# Reading an interface: a minibinder on a tRNA methyltransferase

The target is tRNA (guanine-N1)-methyltransferase, a bacterial enzyme that methylates a guanine in transfer RNA; the sequence here may be one domain of it.

Target sequence: MRNKVYLSLVHYPVYNRNKDIVCTSVTNFDIHDISRSCGTYEIKGYRLVVPVDAQKKLTERIIAYWQDGTGGQYNKDREQAFKVTDVAESIEDVVKEIEKIEGQKPLIITTSARTFNNSISYKDLSKQIFEDDKPYLLLFGTGWGLTDEVMAMSDYILEPIRANSKYNHLSVRAAVAIILDRLFGEN

The site combines a helix with nearby loops. The helix runs through Ala54, Gln55, Lys57, Leu58, Arg61, Ile62, Tyr65 and Trp66. Beside it lie a loop stretch from Cys23 to Thr27, then Asn28, and also Val52. The surface is mixed: greasy patches at Leu58 and Ile62, aromatic rings at Tyr65 and Trp66, positive charge at Lys57 and Arg61, and negative charge at Asp53.

The binder is a minibinder of 69 residues, built from three helices. Helices 1 and 2, with the loop between them, face the target.

Starting binder: QSKEEIKEFAKEAKEIMKDIKKELKNGLMSKDDQKKFVANALDFLLEKADGKGVSKELALKIMKYIMKQ

A model of the two together, with the target as the first chain:
Amino acid sequence: MRNKVYLSLVHYPVYNRNKDIVCTSVTNFDIHDISRSCGTYEIKGYRLVVPVDAQKKLTERIIAYWQDGTGGQYNKDREQAFKVTDVAESIEDVVKEIEKIEGQKPLIITTSARTFNNSISYKDLSKQIFEDDKPYLLLFGTGWGLTDEVMAMSDYILEPIRANSKYNHLSVRAAVAIILDRLFGEN
Amino acid sequence: QSKEEIKEFAKEAKEIMKDIKKELKNGLMSKDDQKKFVANALDFLLEKADGKGVSKELALKIMKYIMKQ
């Protein structure tokens, strides 16, 4: 049963190109495209993790505009997707929120373009999610990826997307759509 | 475009620009991310202006005026 799957897009903490720990900017693609992907695959909650106050406030205004403001009046499909979308200040706050909703802490699934020896396959993760009754939180990194500290929080690391090429520079919104389809799509 | 809708747009634009200026001073974001943040805010304000019937030209004039303060 996949009715307990949550997704976070992490803007902090992430790496930049130089391996500094930074807070990336929330883009309209992060808000709109990923909300629609989450709606399509029936993700129970989508949380943009943004500790920076001005970004959080702006993101909240954008979400509210599309949920039940003028934007929602013009586009009912987008309004539906935004019902599950909100902002959180930290990954820890998302975990606490899920525990409150579901009655137990989620299993944390991190994603990375890097290969890890202990990665879980899409097939094995999908089977586990459908067979057990536990909540899951999928973490996606912006910028140059989730920090080592965030990767260490995970219960499982999902194997990277492979396309038999040296080029591996997908936008995060593309990676989300591909991974959700590999986990939950009809095959 | 009504006078009241223009006033409401200008008030919200001023609030958003104030939050942006405050955050740019804090220095947590890189310069590239600051540019993206400003661009995202401007895109949203133009979307709101369109929804209120405020012309793009007038909306840009209002935002430019606010940024000079």

In the starting model, binder Glu12 and Glu15 form salt bridges with target Arg61. Binder Phe37 and Phe44 lie against the target helix, and binder Asn40 reaches target Val26, Thr27 and Asn28. Every structure and every outcome below is computed; nobody has measured binding here.

Each round tests one or more replacements on the incumbent, the best design so far. Try to answer each question before reading on.

## Helix 1 and the Arg61 to Tyr65 face

I need a binder at least as good as the incumbent, which for now is the starting design. Does the p.Ile16Val variant clear that bar?

Prediction: Yes, it matches it, with about equal binding expected. The incumbent stays as it is.

Residue 16 sits on binder helix 1. Isoleucine rests against target Arg61 there, and valine does the same. The two side chains are both greasy and differ little in size, which probably explains why the swap is neutral.

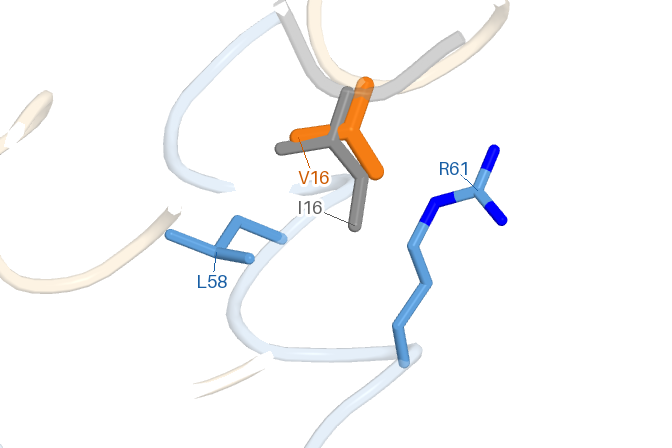
Close-up of p.Ile16Val, with the old side chain in gray, the new one in orange, and target Leu58 and Arg61 in blue. Dashes in these pictures mark polar contacts in a single prediction; the text goes by what most predictions agree on, which may be fewer bonds.

Sort the pair p.Asp19Leu and p.Phe44Tyr into one of three bins: stronger binder, weaker binder, or no change.

Prediction: Stronger binder, and by a large margin. Both replacements carry forward into the new incumbent.

On helix 1, Asp19 touches target Ala54, while Leu19 lies against Lys57 and Leu58. On helix 2, Phe44 covers target Leu58, Arg61, Ile62 and Tyr65; Tyr44 keeps all of these but Leu58. Binder Lys22 also gains a salt bridge with target Asp53, while binder Glu15 loses its own with Arg61. A likely contributor is the exchange of a charged side chain for a greasy one beside Leu58, but the pair was tested together, so neither replacement can claim the gain.

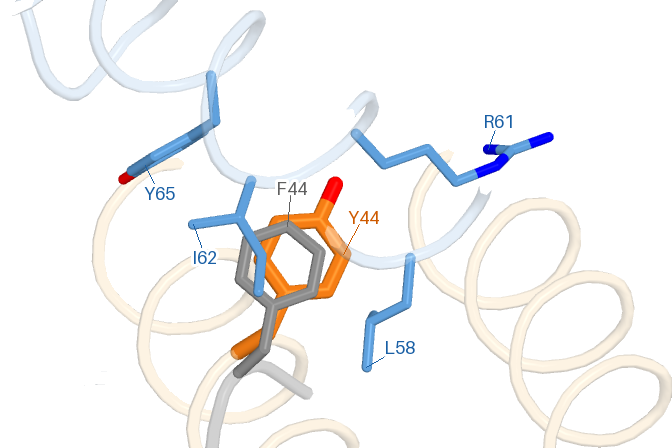
Close-up of p.Phe44Tyr with target Leu58, Arg61, Ile62 and Tyr65.

Does combining p.Glu12Tyr with p.Tyr44Trp give this binder better affinity for the target than the incumbent has?

Prediction: No, much poorer affinity. The incumbent keeps Glu12 and Tyr44.

Before the change, binder Glu12 forms a salt bridge with target Arg61, and Tyr44 lies over Arg61, Ile62 and Tyr65. Afterwards the model cannot place the binder on the target with any confidence, so there are no new contacts to interpret. Tyrosine at 12 gives up the negative charge that pairs with Arg61, which may contribute. Whether that or the bulkier tryptophan matters more remains open.

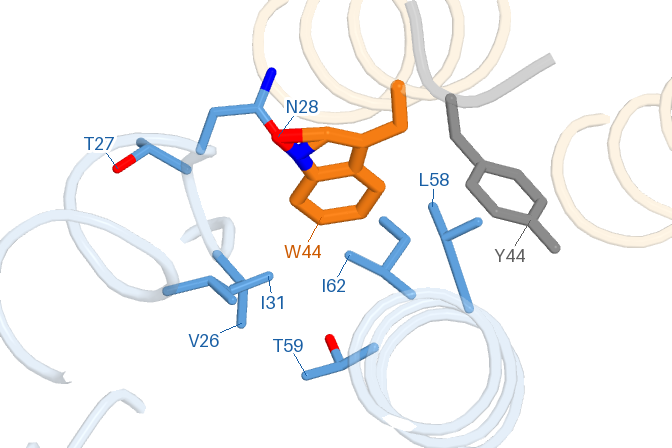
Close-up of p.Tyr44Trp with target Val26, Thr27, Asn28, Ile31, Leu58, Thr59 and Ile62.

Which better describes the variant with p.Tyr44Asn and p.Glu47Asp: a stronger binder than the incumbent, or a weaker one?

Prediction: A weaker one, by a wide margin. Neither replacement is kept.

Both positions are on binder helix 2. Tyr44 spans target Arg61, Ile62 and Tyr65, whereas Asn44 reaches only Ile62. Glu47 lies against Tyr65 and Trp66, and its backbone hydrogen-bonds to Tyr65; Asp47 is left with marginal contact to His32, Trp66 and Arg78. Some new hydrogen bonds appear elsewhere, including one from binder Asp43 to target Asn28, yet they do not rescue the prediction. The loss of a large aromatic ring at 44 is a reasonable suspect, though the shorter acid at 47 changes at the same time.

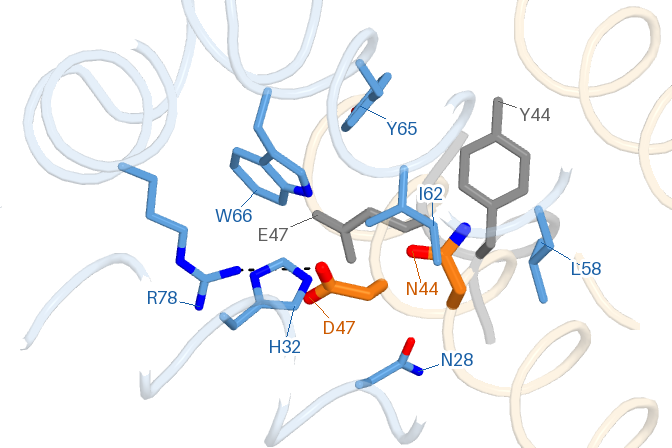
Close-up of p.Tyr44Asn and p.Glu47Asp with target Asn28, His32, Leu58, Ile62, Tyr65, Trp66 and Arg78.

## The middle of helix 2 and the Asp53 edge

Does p.Asn40Leu strengthen the binding of the binder to the target?

Prediction: Yes, it strengthens binding. Leu40 joins the incumbent.

Position 40 is midway along binder helix 2. Asn40 hydrogen-bonds to target Asn28 and touches Leu58. Leu40 gives up that hydrogen bond but lies against Val26, Asn28, Leu58 and Ile62. The inference is that a greasy side chain suits this largely greasy pocket better than a polar one. This replacement is tested alone, so the predicted gain belongs to it, even though contacts shift elsewhere: binder Glu15 regains its salt bridge with Arg61, while Lys22 loses its packing against Asp53 and Ala54.

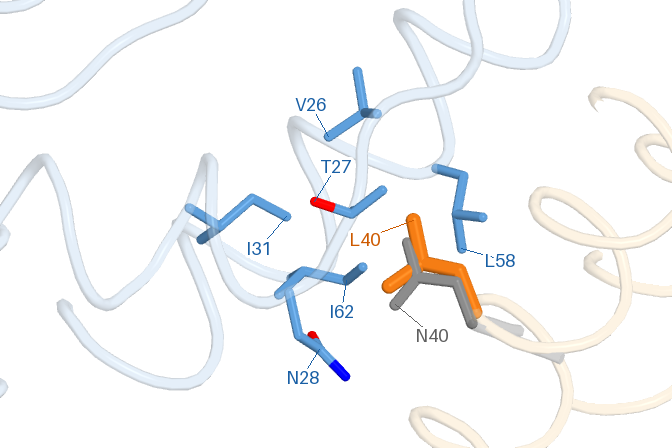
Close-up of p.Asn40Leu with target Val26, Thr27, Asn28, Ile31, Leu58 and Ile62.

I need a binder at least as good as the incumbent. Does the variant with p.Ile16Val and p.Glu23Val clear that bar?

Prediction: Yes, and it surpasses it. Both replacements are carried forward.

Both residues are on helix 1. Ile16 only grazes target Leu58 and Arg61, while Val16 settles against Leu58. Glu23 sits near target Asp53, negative beside negative; Val23 removes that clash of charge and lies lightly near Ala54 and Gln55. In the connecting loop, binder Leu28 gains contact with Tyr12 and a backbone hydrogen bond with Cys23. Relief of the like charges is a plausible reason for the gain. The valine at 16 was neutral in the starting design, but that background differed, so the credit stays shared.

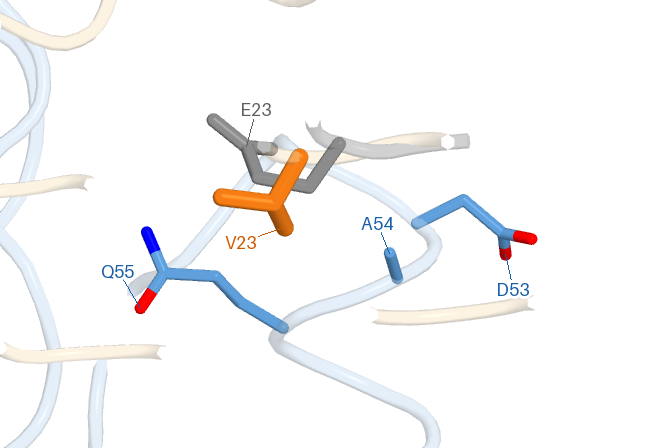
Close-up of p.Glu23Val with target Asp53, Ala54 and Gln55.

## Away from the contact face, and back to it

Sort p.Ser55Thr into one of three bins: stronger binder, weaker binder, or no change.

Prediction: No change. The incumbent keeps Ser55.

Residue 55 lies in the loop after binder helix 2. Neither serine nor threonine makes a lasting contact with the target. A small polar residue replaces another away from the interface, so a neutral result is unsurprising.

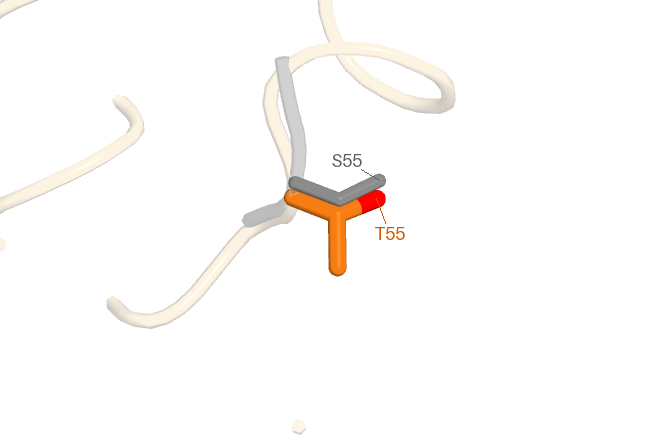
Close-up of p.Ser55Thr, with no target residue close enough to be drawn.

Does the pair p.Glu12Asp and p.Leu40Met give better affinity for the target than the incumbent has?

Prediction: No, poorer affinity. Glu12 and Leu40 stay.

On helix 1, aspartate keeps the salt bridge with target Arg61. On helix 2, Leu40 touches Val26, Asn28, Leu58 and Ile62; Met40 keeps most of these, trading Leu58 for Thr27. The lost contact with Leu58 may matter, but binder Ala41 now touches that same residue. The contacts give no clear explanation, and the pair does not show which replacement is at fault.

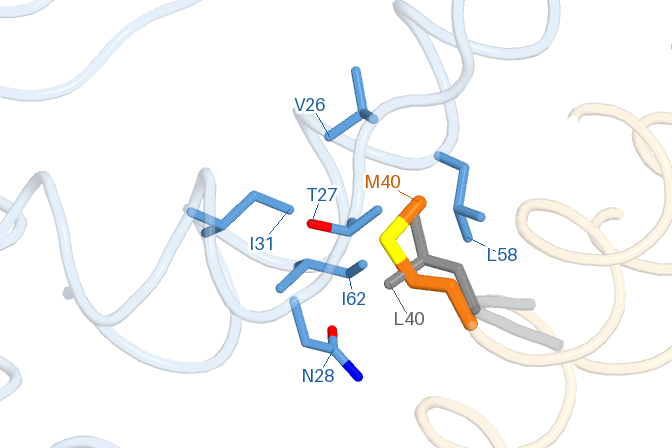
Close-up of p.Leu40Met with target Val26, Thr27, Asn28, Ile31, Leu58 and Ile62.

Which better describes the p.Lys35Gln variant: a stronger binder than the incumbent, or a weaker one?

Prediction: Neither; it is expected to bind equivalently. Lys35 remains.

Position 35 is on helix 2, but neither lysine nor glutamine holds a steady contact with the target. Losing a positive charge here seems to matter little, probably because the side chain is not part of the interface.

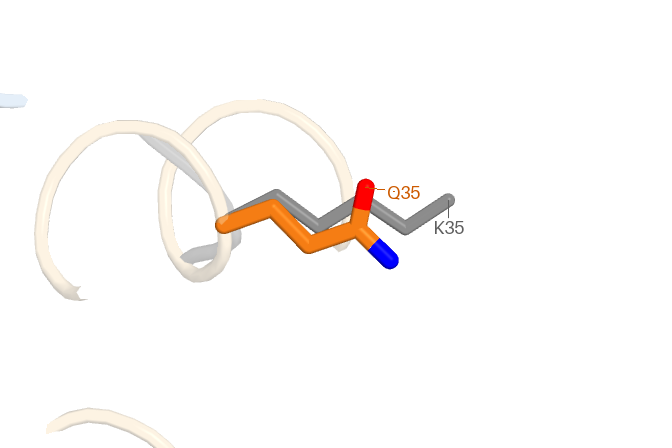
Close-up of p.Lys35Gln, with no target residue close enough to be drawn.

## The later part of helix 2

Does p.Lys48Val strengthen the binding of the binder to the target?

Prediction: No, binding stays about the same. The incumbent is unchanged.

Residue 48 lies towards the end of helix 2. Lysine rests against target Tyr65, and so does valine. The shared contact with the ring fits the neutral result and suggests that the lysine's charge is not essential here.

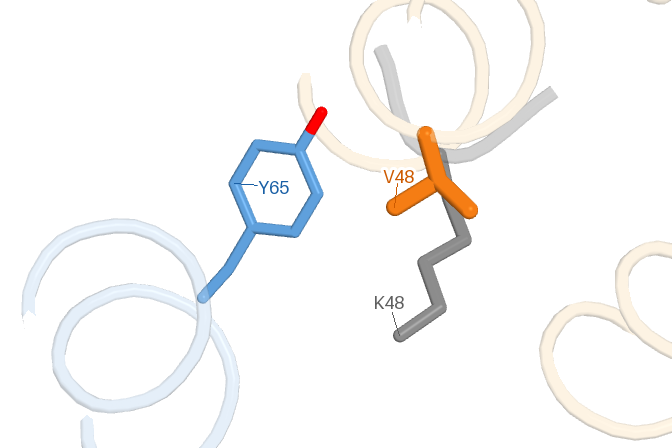
Close-up of p.Lys48Val with target Tyr65.

I need a binder at least as good as the incumbent. Does the variant with p.Leu24Arg and p.Lys48Val clear that bar?

Prediction: Yes, it matches it, without surpassing it. Neither replacement is adopted.

Residue 24, on helix 1, has no steady target contact as leucine or as arginine. Val48 again rests against Tyr65, as Lys48 does. Binder Asp43 loses its hydrogen bond to target Asn28, while Ala41 gains contact with Leu58. With position 24 away from the interface and the Tyr65 contact preserved, a level result is plausible.

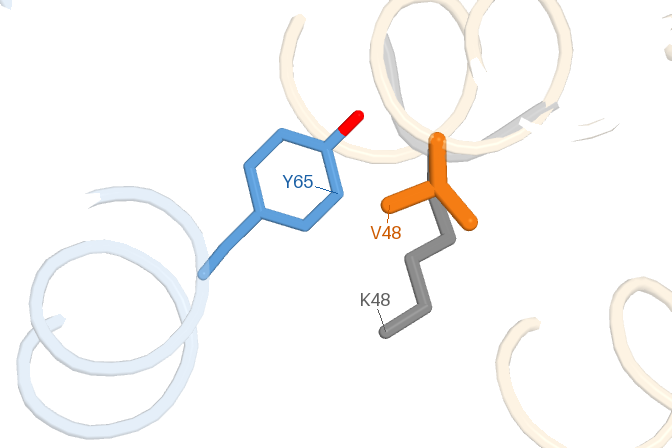
Close-up of p.Lys48Val, from the variant that also carries p.Leu24Arg, with target Tyr65.

Sort p.Asp43Ser into one of three bins: stronger binder, weaker binder, or no change.

Prediction: No change. Asp43 stays in the incumbent.

Position 43 is on helix 2, facing target Asn28. Aspartate hydrogen-bonds to Asn28, and serine does too. The likely reading is that this spot accepts a small polar side chain with or without a charge.

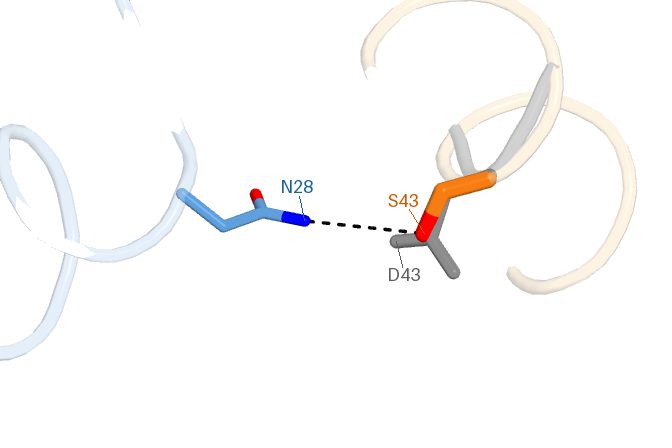
Close-up of p.Asp43Ser with target Asn28.

Does combining p.Tyr44Asp with p.Gly51Val give better affinity for the target than the incumbent has?

Prediction: No, poorer affinity. Tyr44 and Gly51 are retained.

In the incumbent, Tyr44 covers target Leu58, Arg61, Ile62 and Tyr65; Asp44 touches only Ile62. At the end of helix 2, Gly51 lies loosely near Tyr65, Gly71 and Gly72, whereas Val51 moves against Tyr74. The hydrogen bonds from Asp43 to Asn28 and from the Glu47 backbone to Tyr65 also disappear. A small charged group is probably a poor substitute for a broad ring at 44, but the share due to Val51 is unknown.

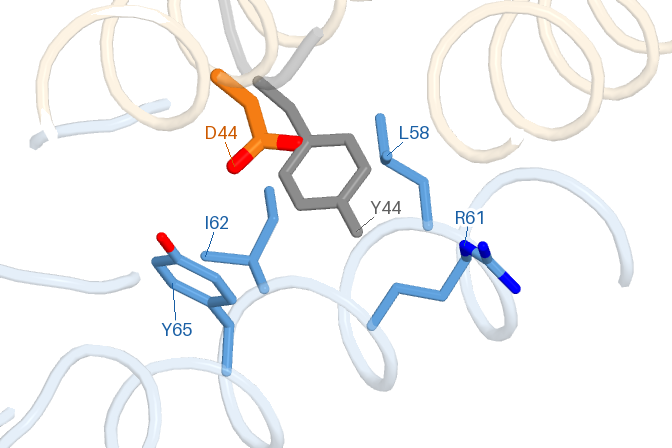
Close-up of p.Tyr44Asp with target Leu58, Arg61, Ile62 and Tyr65.

Which better describes the variant with p.Asp43Glu and p.Glu47Asp: a stronger binder than the incumbent, or a weaker one?

Prediction: Neither; it is expected to bind equivalently. The incumbent keeps Asp43 and Glu47.

Glu43 preserves the hydrogen bond to target Asn28. Asp47 keeps its backbone hydrogen bond to Tyr65 but no longer lies against Tyr65 and Trp66. Both replacements preserve negative charge, and the surviving hydrogen bonds may be enough to hold the prediction level.

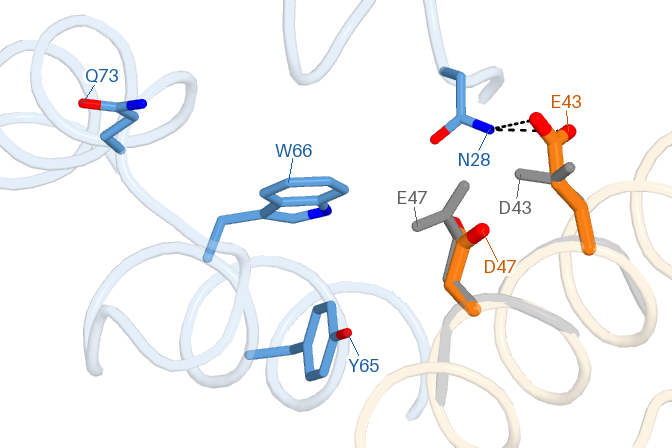
Close-up of p.Glu47Asp and p.Asp43Glu with target Asn28, Tyr65, Trp66 and Gln73.

## Helix 3 and the Ser25 to Ala54 edge

Does p.Lys64Ala strengthen the binding of the binder to the target?

Prediction: No, binding stays about the same. Lys64 is kept.

Residue 64 is on helix 3, and neither lysine nor alanine has a steady contact with the target. Removing a long, charged side chain probably costs nothing because it was not engaged.

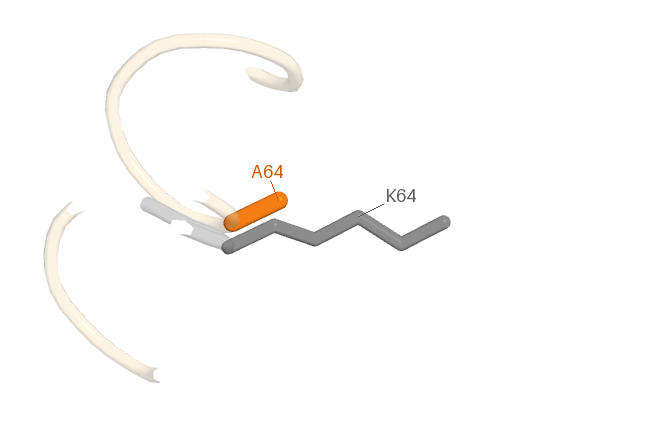
Close-up of p.Lys64Ala, with no target residue close enough to be drawn.

I need a binder at least as good as the incumbent. Does the variant with p.Phe37Tyr and p.Gly51Pro clear that bar?

Prediction: No, it falls short. Phe37 and Gly51 remain.

Phe37, on helix 2, lies against target Ala54, Gln55 and Leu58, and its backbone hydrogen-bonds to Ser25. Tyr37 keeps all of that and adds a hydrogen bond to the backbone of Ala54. Pro51 reaches Thr70 and Tyr74, while binder Met29 loses contact with Val52. These contacts do not explain the weaker prediction, and the pair leaves the two replacements unseparated.

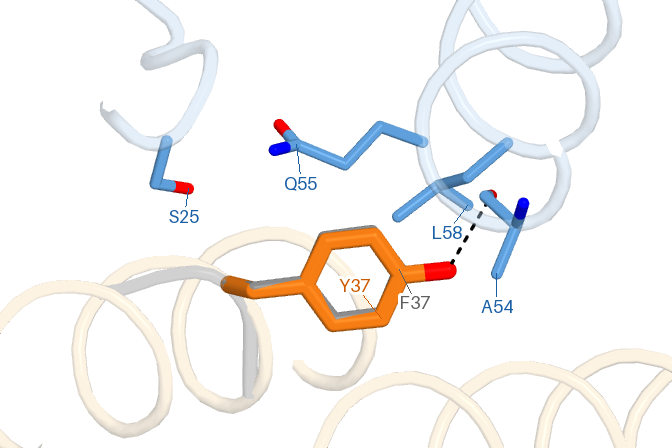
Close-up of p.Phe37Tyr with target Ser25, Ala54, Gln55 and Leu58.

## The finished design

The best design overall is the incumbent that emerged from the round pairing p.Ile16Val with p.Glu23Val. It also carries p.Asp19Leu, p.Asn40Leu and p.Phe44Tyr. It is predicted to bind far better than the starting design, and its modelled interface is confident.

Final binder: QSKEEIKEFAKEAKEVMKLIKKVLKNGLMSKDDQKKFVALALDYLLEKADGKGVSKELALKIMKYIMKQ

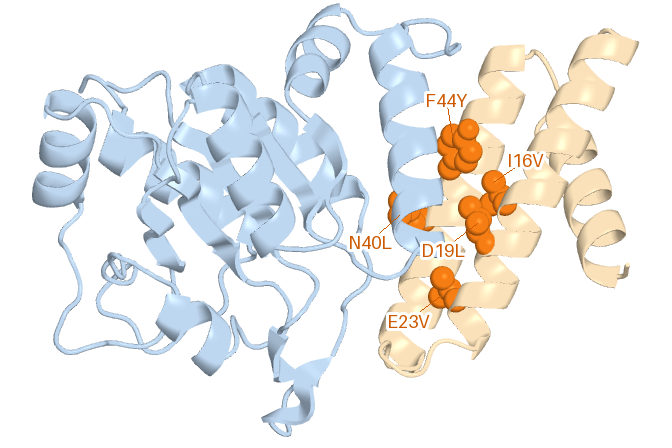
The whole final complex, with the target in pale blue, the binder in pale orange, and the side chains that differ from the start as orange spheres.

## What this target wants from a binder

The predictions favor a greasy and aromatic core on binder helix 2, facing target Leu58, Ile62 and Tyr65. Leucine at 40 has the clearest support, since it beats asparagine on its own; methionine there appears only in a weaker pair. At 44, a large aromatic ring looks right. Both variants with a small polar or acidic residue there are predicted weaker, and so is the one with tryptophan, though each carries a second replacement. Phenylalanine at 37 is the safe choice, as tyrosine has been tried only alongside proline at 51.

On helix 1, leucine at 19 and valine at 23 belong to winning pairs, which supports greasy side chains near Ala54 and Leu58 without proving each one's worth. Valine or isoleucine serves at 16. An acid at 12 can pair with target Arg61.

Polar needs are modest. At 43, aspartate or serine can hydrogen-bond to target Asn28, and glutamate is tolerated in a pair. At 47, aspartate is tolerated in that same pair, but it also appears in a much weaker one beside Asn44. Lysine and valine are interchangeable at 48.

What to avoid, on these predictions, is negative charge close to target Asp53 and loss of the broad ring at 44. Caution also suits 51, where valine and proline each appear in a weaker pair. Positions 35, 55 and 64 make no steady contact and tolerate the changes tried, so they offer little leverage on binding.